Designing a minibinder for a bacterial MOSC domain-containing protein

How should a small protein meet a surface where positively charged arginines and lysines mingle with polar groups and leucines, many of them on loops? That is the problem posed by this site on a bacterial MOSC domain-containing protein.

Target sequence: MAFFRSKDSQLGHLLRTLPQTGTLTWIGVRPARLTPLQSLDSVEAVTDQGLAGDHFNGKPGSKRQITLIQAEHIAAVASMLHSPQIDPGLLRRNLVVRGINLLALKDQQFWVGEVLLQTTGLCHPCSRMETNLGPGGYNAMRGHGGLTAQILQGGHLHVGDVVRINL

Starting binder, 66 residues: QEPPVLSDDDYLVMISEALADYDSQHPGEPATVDDVMALWDQDDMPPENYQRMRALLKARLAARAQ

Co-folded model of the target and the binder:
């Protein structure tokens, strides 16, 4: 903190300048192991746990309670794989967000509708992406895999919800 | 269909990237095996490989503590 009053504080201002808002375009939960995510129009986000009905439902304090990926990155992955589209359910991320740079939300708190999230890290791809997306799928997801987050304030998520940084 | 099998060196690269990300996100909070491994879904790799990655991470964290 003291160090935002120096060179890093100017960079801190740049990093916090995010007037754009995004849109939640897709919600998915995995009801059982080793299945694609099932899409939902709405879901309850449970404070400090995860999404109702998701097989991966974290414990309080888990660094991975919910995952997000940027719709623009899905399009980039599809392009790099020479595919017309990718079913979001194959990506094993809960929320697809469009219209805001998710990496700008890294290290930040942000709203998705009435739900408050805190990013906790990059959502790293692993070898299952090669199985799900075919040859080159793991590599195409590197740098485009989205974020992990904790749920600070629960509520209901709906497709169409506004995504905005919490300043 | 089983995910590709990665080598220990492959996992060490992934661990190095994950630790760099974790450290930047959690300054002043020592990394633990459980917290860093939570950044992956156990179902994203074969069970034996998940345990191997976990063991490699544990050794890496022990080496950092010296």
């Amino acid at each position: 903190m003291a160090f935002f009053r120096s060179k890093d504080s100017q960079l801190g201002h740049l990093l916090r300048t995010l007037p754009q808002t995004g849109t939640l375009t897709w919600i998915g939960v995995r009801p059982a192991r080793l299945t694609p995510l099932q899409s939902l129009d709405s879901v309850e986000a449970v404070t400090d746990q995860g999404l109702a009905g998701d097989h991966f439902n974290g414990k309080p304090g888990s660094k991975r309670q919910i995952t997000l990926i940027q719709a623009e990155h899905i399009a980039a992955v599809a392009s790099m794989l020479h595919s017309p589209q990718i079913d979001p359910g194959l990506l094993r991320r809960n929320l697809v967000v469009r219209g805001i740079n998710l990496l700008a939300l890294k290290d930040q708190q942000f709203w998705v509708g009435e739900v408050l999230l805190q990013t906790t890290g990059l959502c790293h791809p692993c070898s299952r992406m090669e199985t799900n997306l075919g040859p080159g799928g793991y590599n195409a997801m590197r740098g485009h895999g989205g974020l992990t987050a904790q749920i600070l304030q629960g509520g209901h998520l709906h497709v169409g919800d506004v995504v905005r940084i919490n300043l | 269909q089983e995910p590709p099998v990665l080598s220990d060196d492959d996992y060490l690269v992934m661990i190095s990237e994950a630790l760099a990300d974790y450290d930047s996100q959690h300054p002043g909070e020592p990394a633990t095996v459980d917290d860093v491994m939570a950044l992956w879904d156990q179902d994203d790799m074969p069970p034996e490989n998940y345990q191997r990655m976990r063991a490699l991470l544990k050794a890496r964290l022990a080496a950092r503590a010296q």

All structures and effects on binding here are computed, not measured. Each round makes a mutation in the parent sequence, the best design so far, and only improvements are carried forward.

1. Binder Ala18, in the first helix, rests against target His124. What does p.Ala18Tyr do? Prediction: The variant scores level with the parent sequence. Tyr18 still meets only His124, so the ring apparently finds little use for its extra surface.

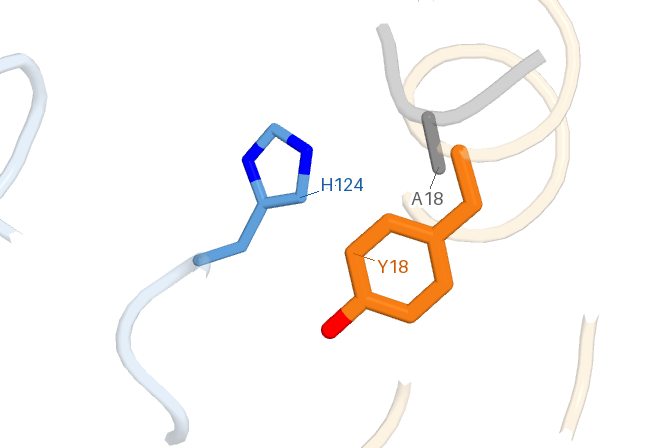
Binder p.Ala18Tyr, with the old side chain gray, the new one orange and target His124 blue. The close-ups each come from a single predicted structure, whose polar contacts are dashed; the text goes by what most predictions agree on, which may be fewer bonds.

2. Binder loop residue Asp44 forms a salt bridge with target Arg92 and lies against target Arg128, their backbones hydrogen-bonded. How does p.Asp44Glu fare? Prediction: The calculation has no clear preference. Glu44 pairs with target Arg93, touches Cys126 and Arg128, and bonds to the Cys126 backbone. The longer acid seems to trade one arginine for another.

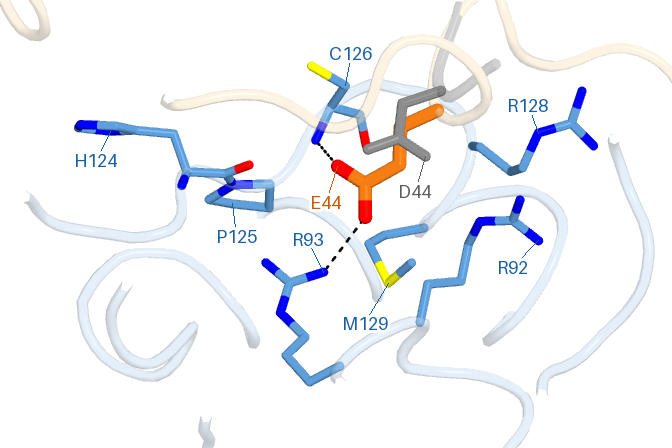
Binder p.Asp44Glu among target Arg92, Arg93, Cys126 and Arg128.

3. Glu2, in the binder's N-terminal loop, only grazes target Thr131. What follows from reversing its charge with p.Glu2Lys? Prediction: Modelled binding is about the same. Lys2 hydrogen-bonds to Thr131 through its backbone, which suggests that the side chain matters little.

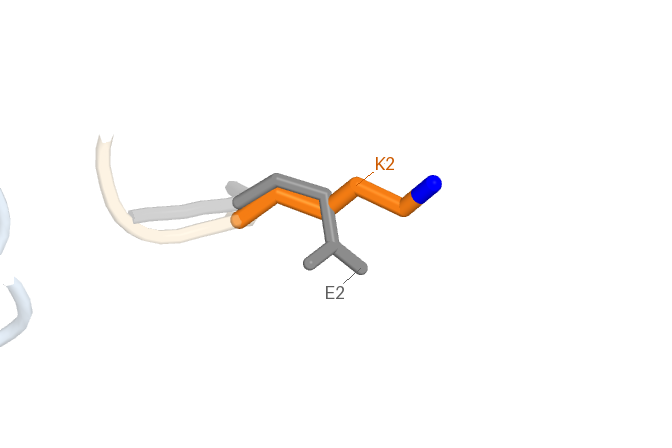
Binder p.Glu2Lys, with no target residue near enough to draw.

4. Asp21, in the binder's first helix, pairs with target Lys106 and touches target Leu122, bonding to its backbone. What happens with p.Asp21Gly? Prediction: The two designs score alike. Gly21 has no steady contact, while binder Gln25 and Asp44 gain hydrogen bonds to target Gly121 and Ser127, respectively. The acid's interactions appear dispensable or readily offset.

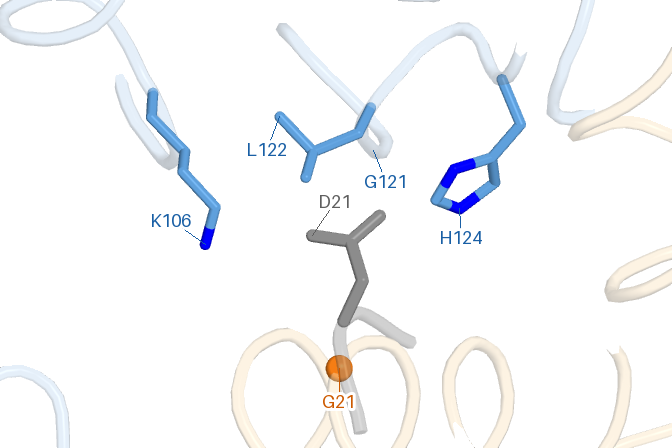
Binder p.Asp21Gly near target Lys106, Gly121, Leu122 and His124.

5. Binder Pro3, in the N-terminal loop, leans on target Ser127 and Arg128. How does p.Pro3Thr compare? Prediction: It is neutral by the score. Thr3 keeps Ser127 and hydrogen-bonds to target Thr131 but leaves Arg128, plausibly an even exchange.

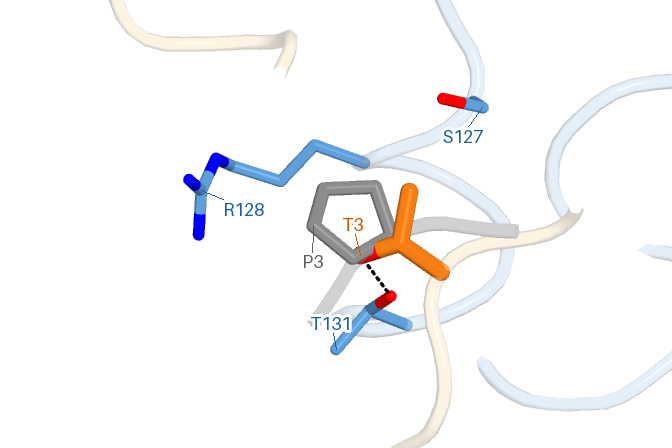
Binder p.Pro3Thr beside target Ser127, Arg128 and Thr131.

6. Binder Asp21 still engages target Lys106 and Leu122. What is the effect of p.Asp21Trp? Prediction: The mutation is predicted to destabilize the complex. The variant cannot be placed reliably, so contacts offer no explanation. Since glycine is tolerated, added bulk is a likelier cause than the missing charge.

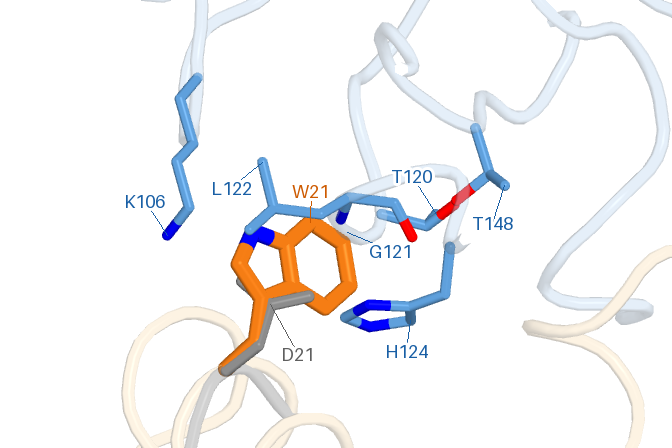
Binder p.Asp21Trp laid onto the parent's pose, near target Lys106, Leu122 and His124.

7. Binder Asp41, in the loop after the second helix, forms salt bridges with target Arg30 and Arg92. What does p.Asp41Tyr bring? Prediction: It is disfavored by the calculation. No dependable bound arrangement emerges, but a neutral ring is presumably a poor substitute for an acid between arginines.

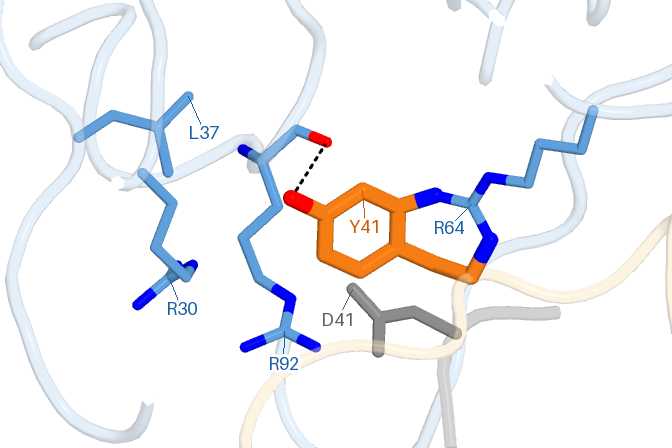
Binder p.Asp41Tyr with target Arg30, Leu37, Arg64 and Arg92.

8. Binder Glu2 has only a glancing contact with target Thr131. How does the hydrophobic replacement p.Glu2Ile perform? Prediction: Computed binding hardly moves. Ile2 is just as marginal to the interface, and its result, like lysine's, suggests that the target is indifferent to this side chain.

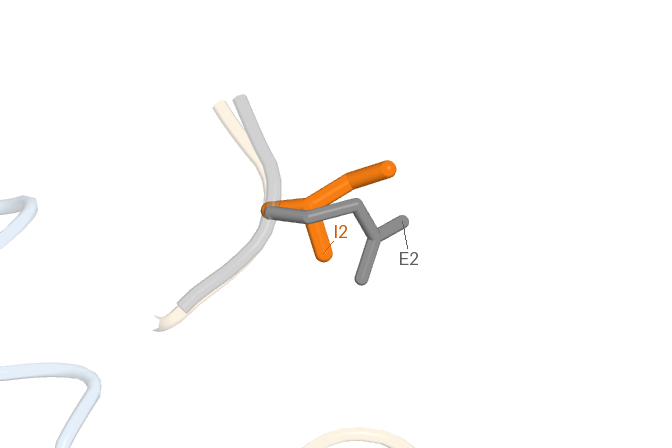
Binder p.Glu2Ile, with no target residue within drawing range.

9. Leu39, in the binder's second helix, touches target His124 and bonds through its backbone to target Arg64. What comes of p.Leu39Phe? Prediction: It ties with the parent sequence. Phe39 keeps those contacts, reaches target Thr120 and Gly121, and adds a backbone bond with His124. Losses elsewhere, including the bond from binder Gln25 to target Asp107, may cancel the gains.

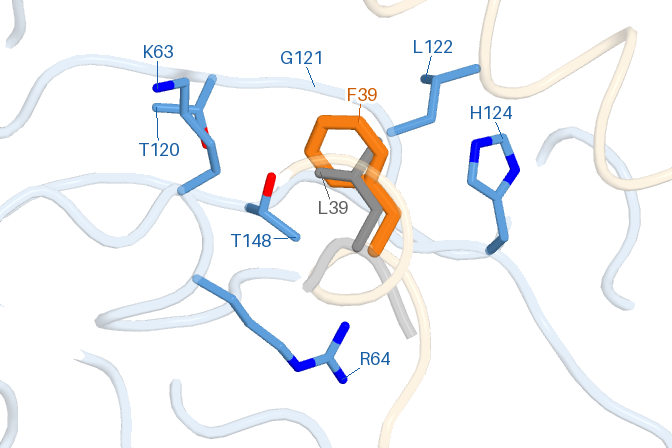
Binder p.Leu39Phe among target Arg64, Thr120, Gly121 and His124.

10. At binder Asp21, the partner of target Lys106 and Leu122, how does p.Asp21Tyr fare? Prediction: It scores far below the parent sequence, and its placement is uncertain. Crowding would fit the results for both aromatics and for glycine, although size alone cannot explain why tyrosine fares worse than tryptophan.

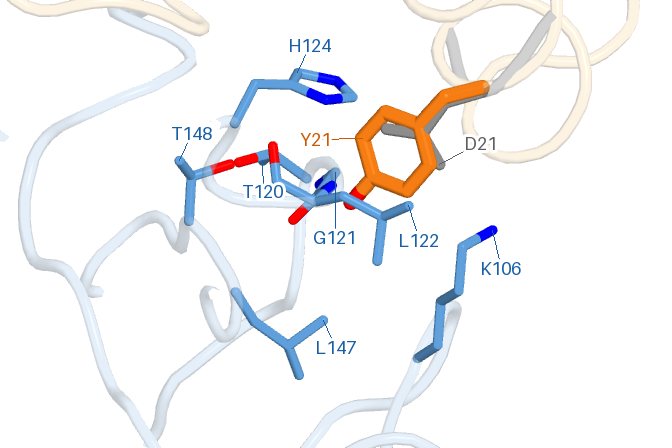
Binder p.Asp21Tyr laid onto the parent's pose, near target Lys106, Leu122, His124 and Leu147.

11. Binder Ala18 offers target His124 a methyl group. What does the branched side chain of p.Ala18Val change? Prediction: The score is essentially unchanged. Val18 contacts that same histidine, as tyrosine does, so this position seems to accept extra bulk without profiting from it.

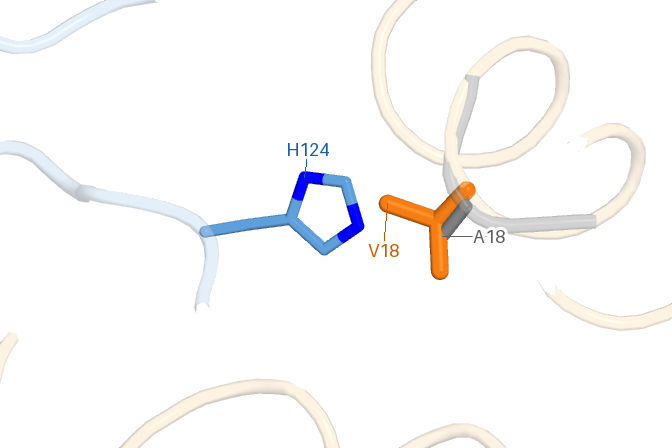
Binder p.Ala18Val next to target His124.

12. Gln25, late in the binder's first helix, hydrogen-bonds to target Asp107 and Thr119 and lies over Thr120 and Gly121. What does p.Gln25Trp do? Prediction: It is predicted to strengthen binding greatly and joins the parent sequence. Trp25 covers the target strand from Thr119 to Leu122 and reaches Leu103, Lys106 and Leu147. Burying a broad ring among leucines probably outweighs losing both the glutamine's hydrogen bonds and the salt bridge from binder Asp21 to target Lys106.

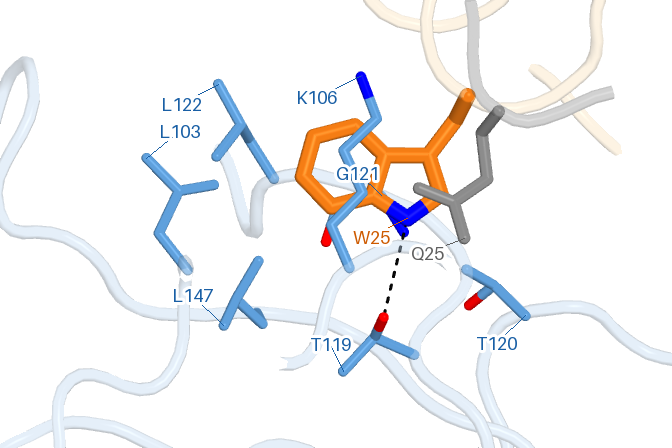
Binder p.Gln25Trp with target Leu103, Lys106, Thr119 to Leu122, and Leu147.

13. Binder Trp25 now spans that target strand and the nearby leucines. How does p.Trp25His compare? Prediction: It is far inferior by the score, so tryptophan stays. His25 retains target Lys106 and Thr119 to Gly121 but misses Leu103, Leu122 and Leu147. Glutamine misses them too, pointing to this nonpolar patch as the source of tryptophan's advantage.

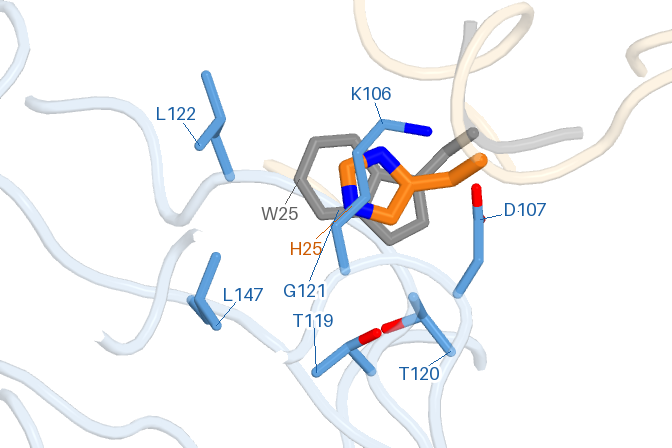
Binder p.Trp25His near target Lys106, Thr119 to Leu122, and Leu147.

14. Tyr22, in the binder's first helix, lies against target Lys63. What follows from p.Tyr22Arg? Prediction: The mutation is predicted to weaken binding. Arg22 scarcely reaches Lys63, and a new salt bridge between binder Asp34 and target Lys59 does not make up the difference. Lost ring packing and repulsion between like charges are both plausible causes.

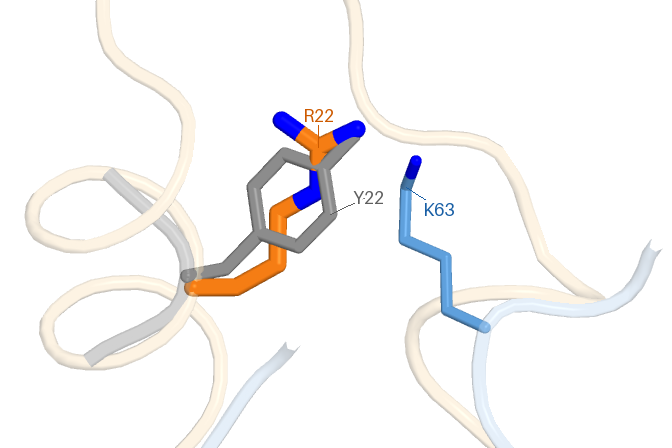
Binder p.Tyr22Arg beside target Lys63.

15. With Trp25 present, binder Leu39 touches target Gly121 and His124, and its backbone bonds to Arg64 and His124. What does p.Leu39Phe do in this setting? Prediction: It is again neither favored nor disfavored. Phe39 adds contact with target Leu122, while binder Glu17 loses its salt bridge to target Arg142. Either hydrophobic side chain appears adequate.

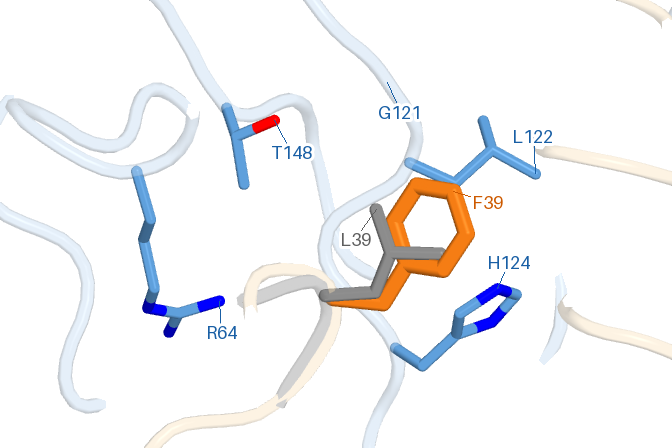
Binder p.Leu39Phe among target Arg64, Gly121, Leu122 and His124.

16. Binder loop residue Met45 sits against target Cys126. What is the effect of p.Met45Arg? Prediction: The variant scores on a par with the parent sequence. Arg45 keeps the cysteine contact as neighboring contacts shuffle, perhaps because its hydrocarbon stem can stand in for methionine.

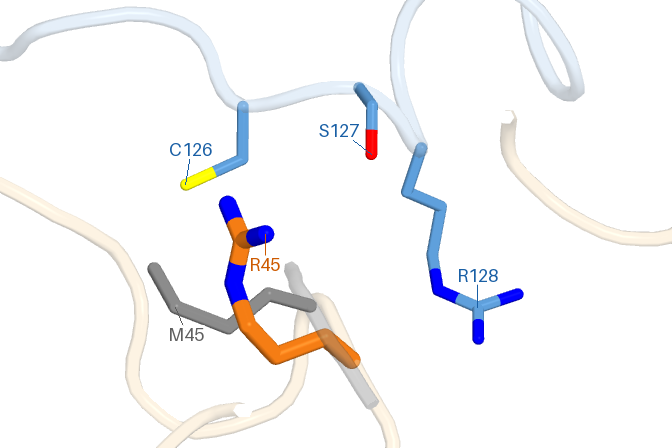
Binder p.Met45Arg with target Cys126, Ser127 and Arg128.

17. Binder Asp41 still bridges target Arg30 and Arg92. How does p.Asp41Tyr fare alongside binder Trp25? Prediction: It scores below the parent sequence. Tyr41 lies against target Arg30, Phe56, Arg64 and Arg92, but the salt bridges are gone, as is the backbone bond from binder Leu39 to Arg64. Packing apparently cannot replace charge pairing here.

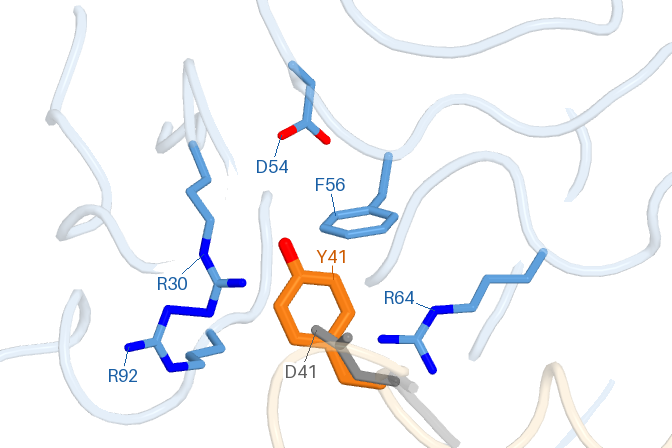
Binder p.Asp41Tyr among target Arg30, Phe56, Arg64 and Arg92.

18. Binder Asp44 pairs with target Arg92, touches Arg128, and bonds through its backbone to Ser127 and Arg128. What comes of p.Asp44His? Prediction: It is favored by the calculation and is kept. His44 nestles among target Leu34, Arg92, Cys126, Arg128 and Met129 and hydrogen-bonds to Asn132, while binder Asp43 gains a backbone bond with Leu34. The polar ring probably fills this space better than either acid, enough to offset losing its own salt bridge and that between binder Asp43 and target Arg30.

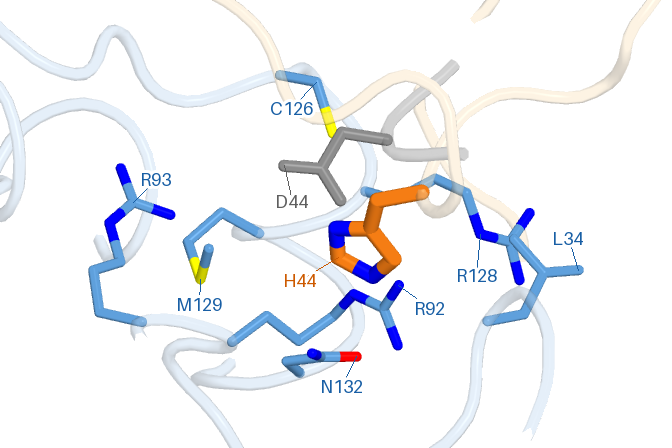
Binder p.Asp44His with target Leu34, Arg92, Cys126, Arg128, Met129 and Asn132.

The best design carries p.Gln25Trp and p.Asp44His. It scores far above the starting binder, and its interface is predicted with confidence.

Final sequence: QEPPVLSDDDYLVMISEALADYDSWHPGEPATVDDVMALWDQDHMPPENYQRMRALLKARLAARAQ

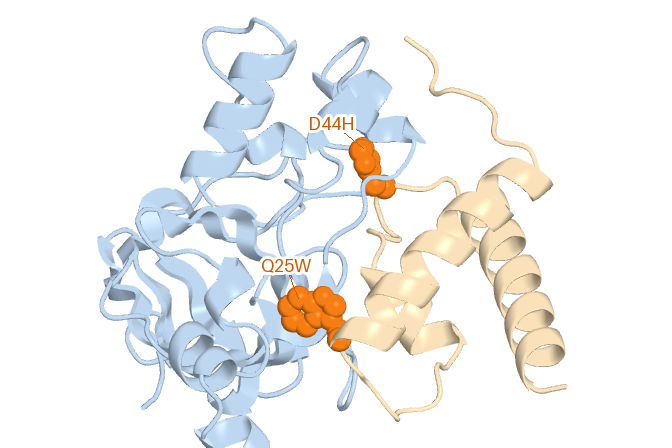
The final complex, with the target pale blue, the binder pale orange, and binder Trp25 and His44 as orange spheres.

What does this target want from a binder? The predictions favor, above all, a large, mostly nonpolar ring at binder position 25, where tryptophan reaches target Leu103, Leu122 and Leu147. At position 44 they favor histidine, which combines packing with a hydrogen bond to target Asn132. They also favor keeping an acid at 41, facing target Arg30 and Arg92, and tyrosine at 22, against target Lys63, though each is compared with only one alternative. Charge pairing thus seems to matter locally: the acids at 21 and 44 can be given up despite their salt bridges.

The substitutions tried at binder positions 2, 3, 18, 39 and 45 make little computed difference, even when they add contacts. The predictions argue against bulky aromatics at 21, arginine at 22, a smaller polar side chain at 25, and tyrosine in place of the acid at 41.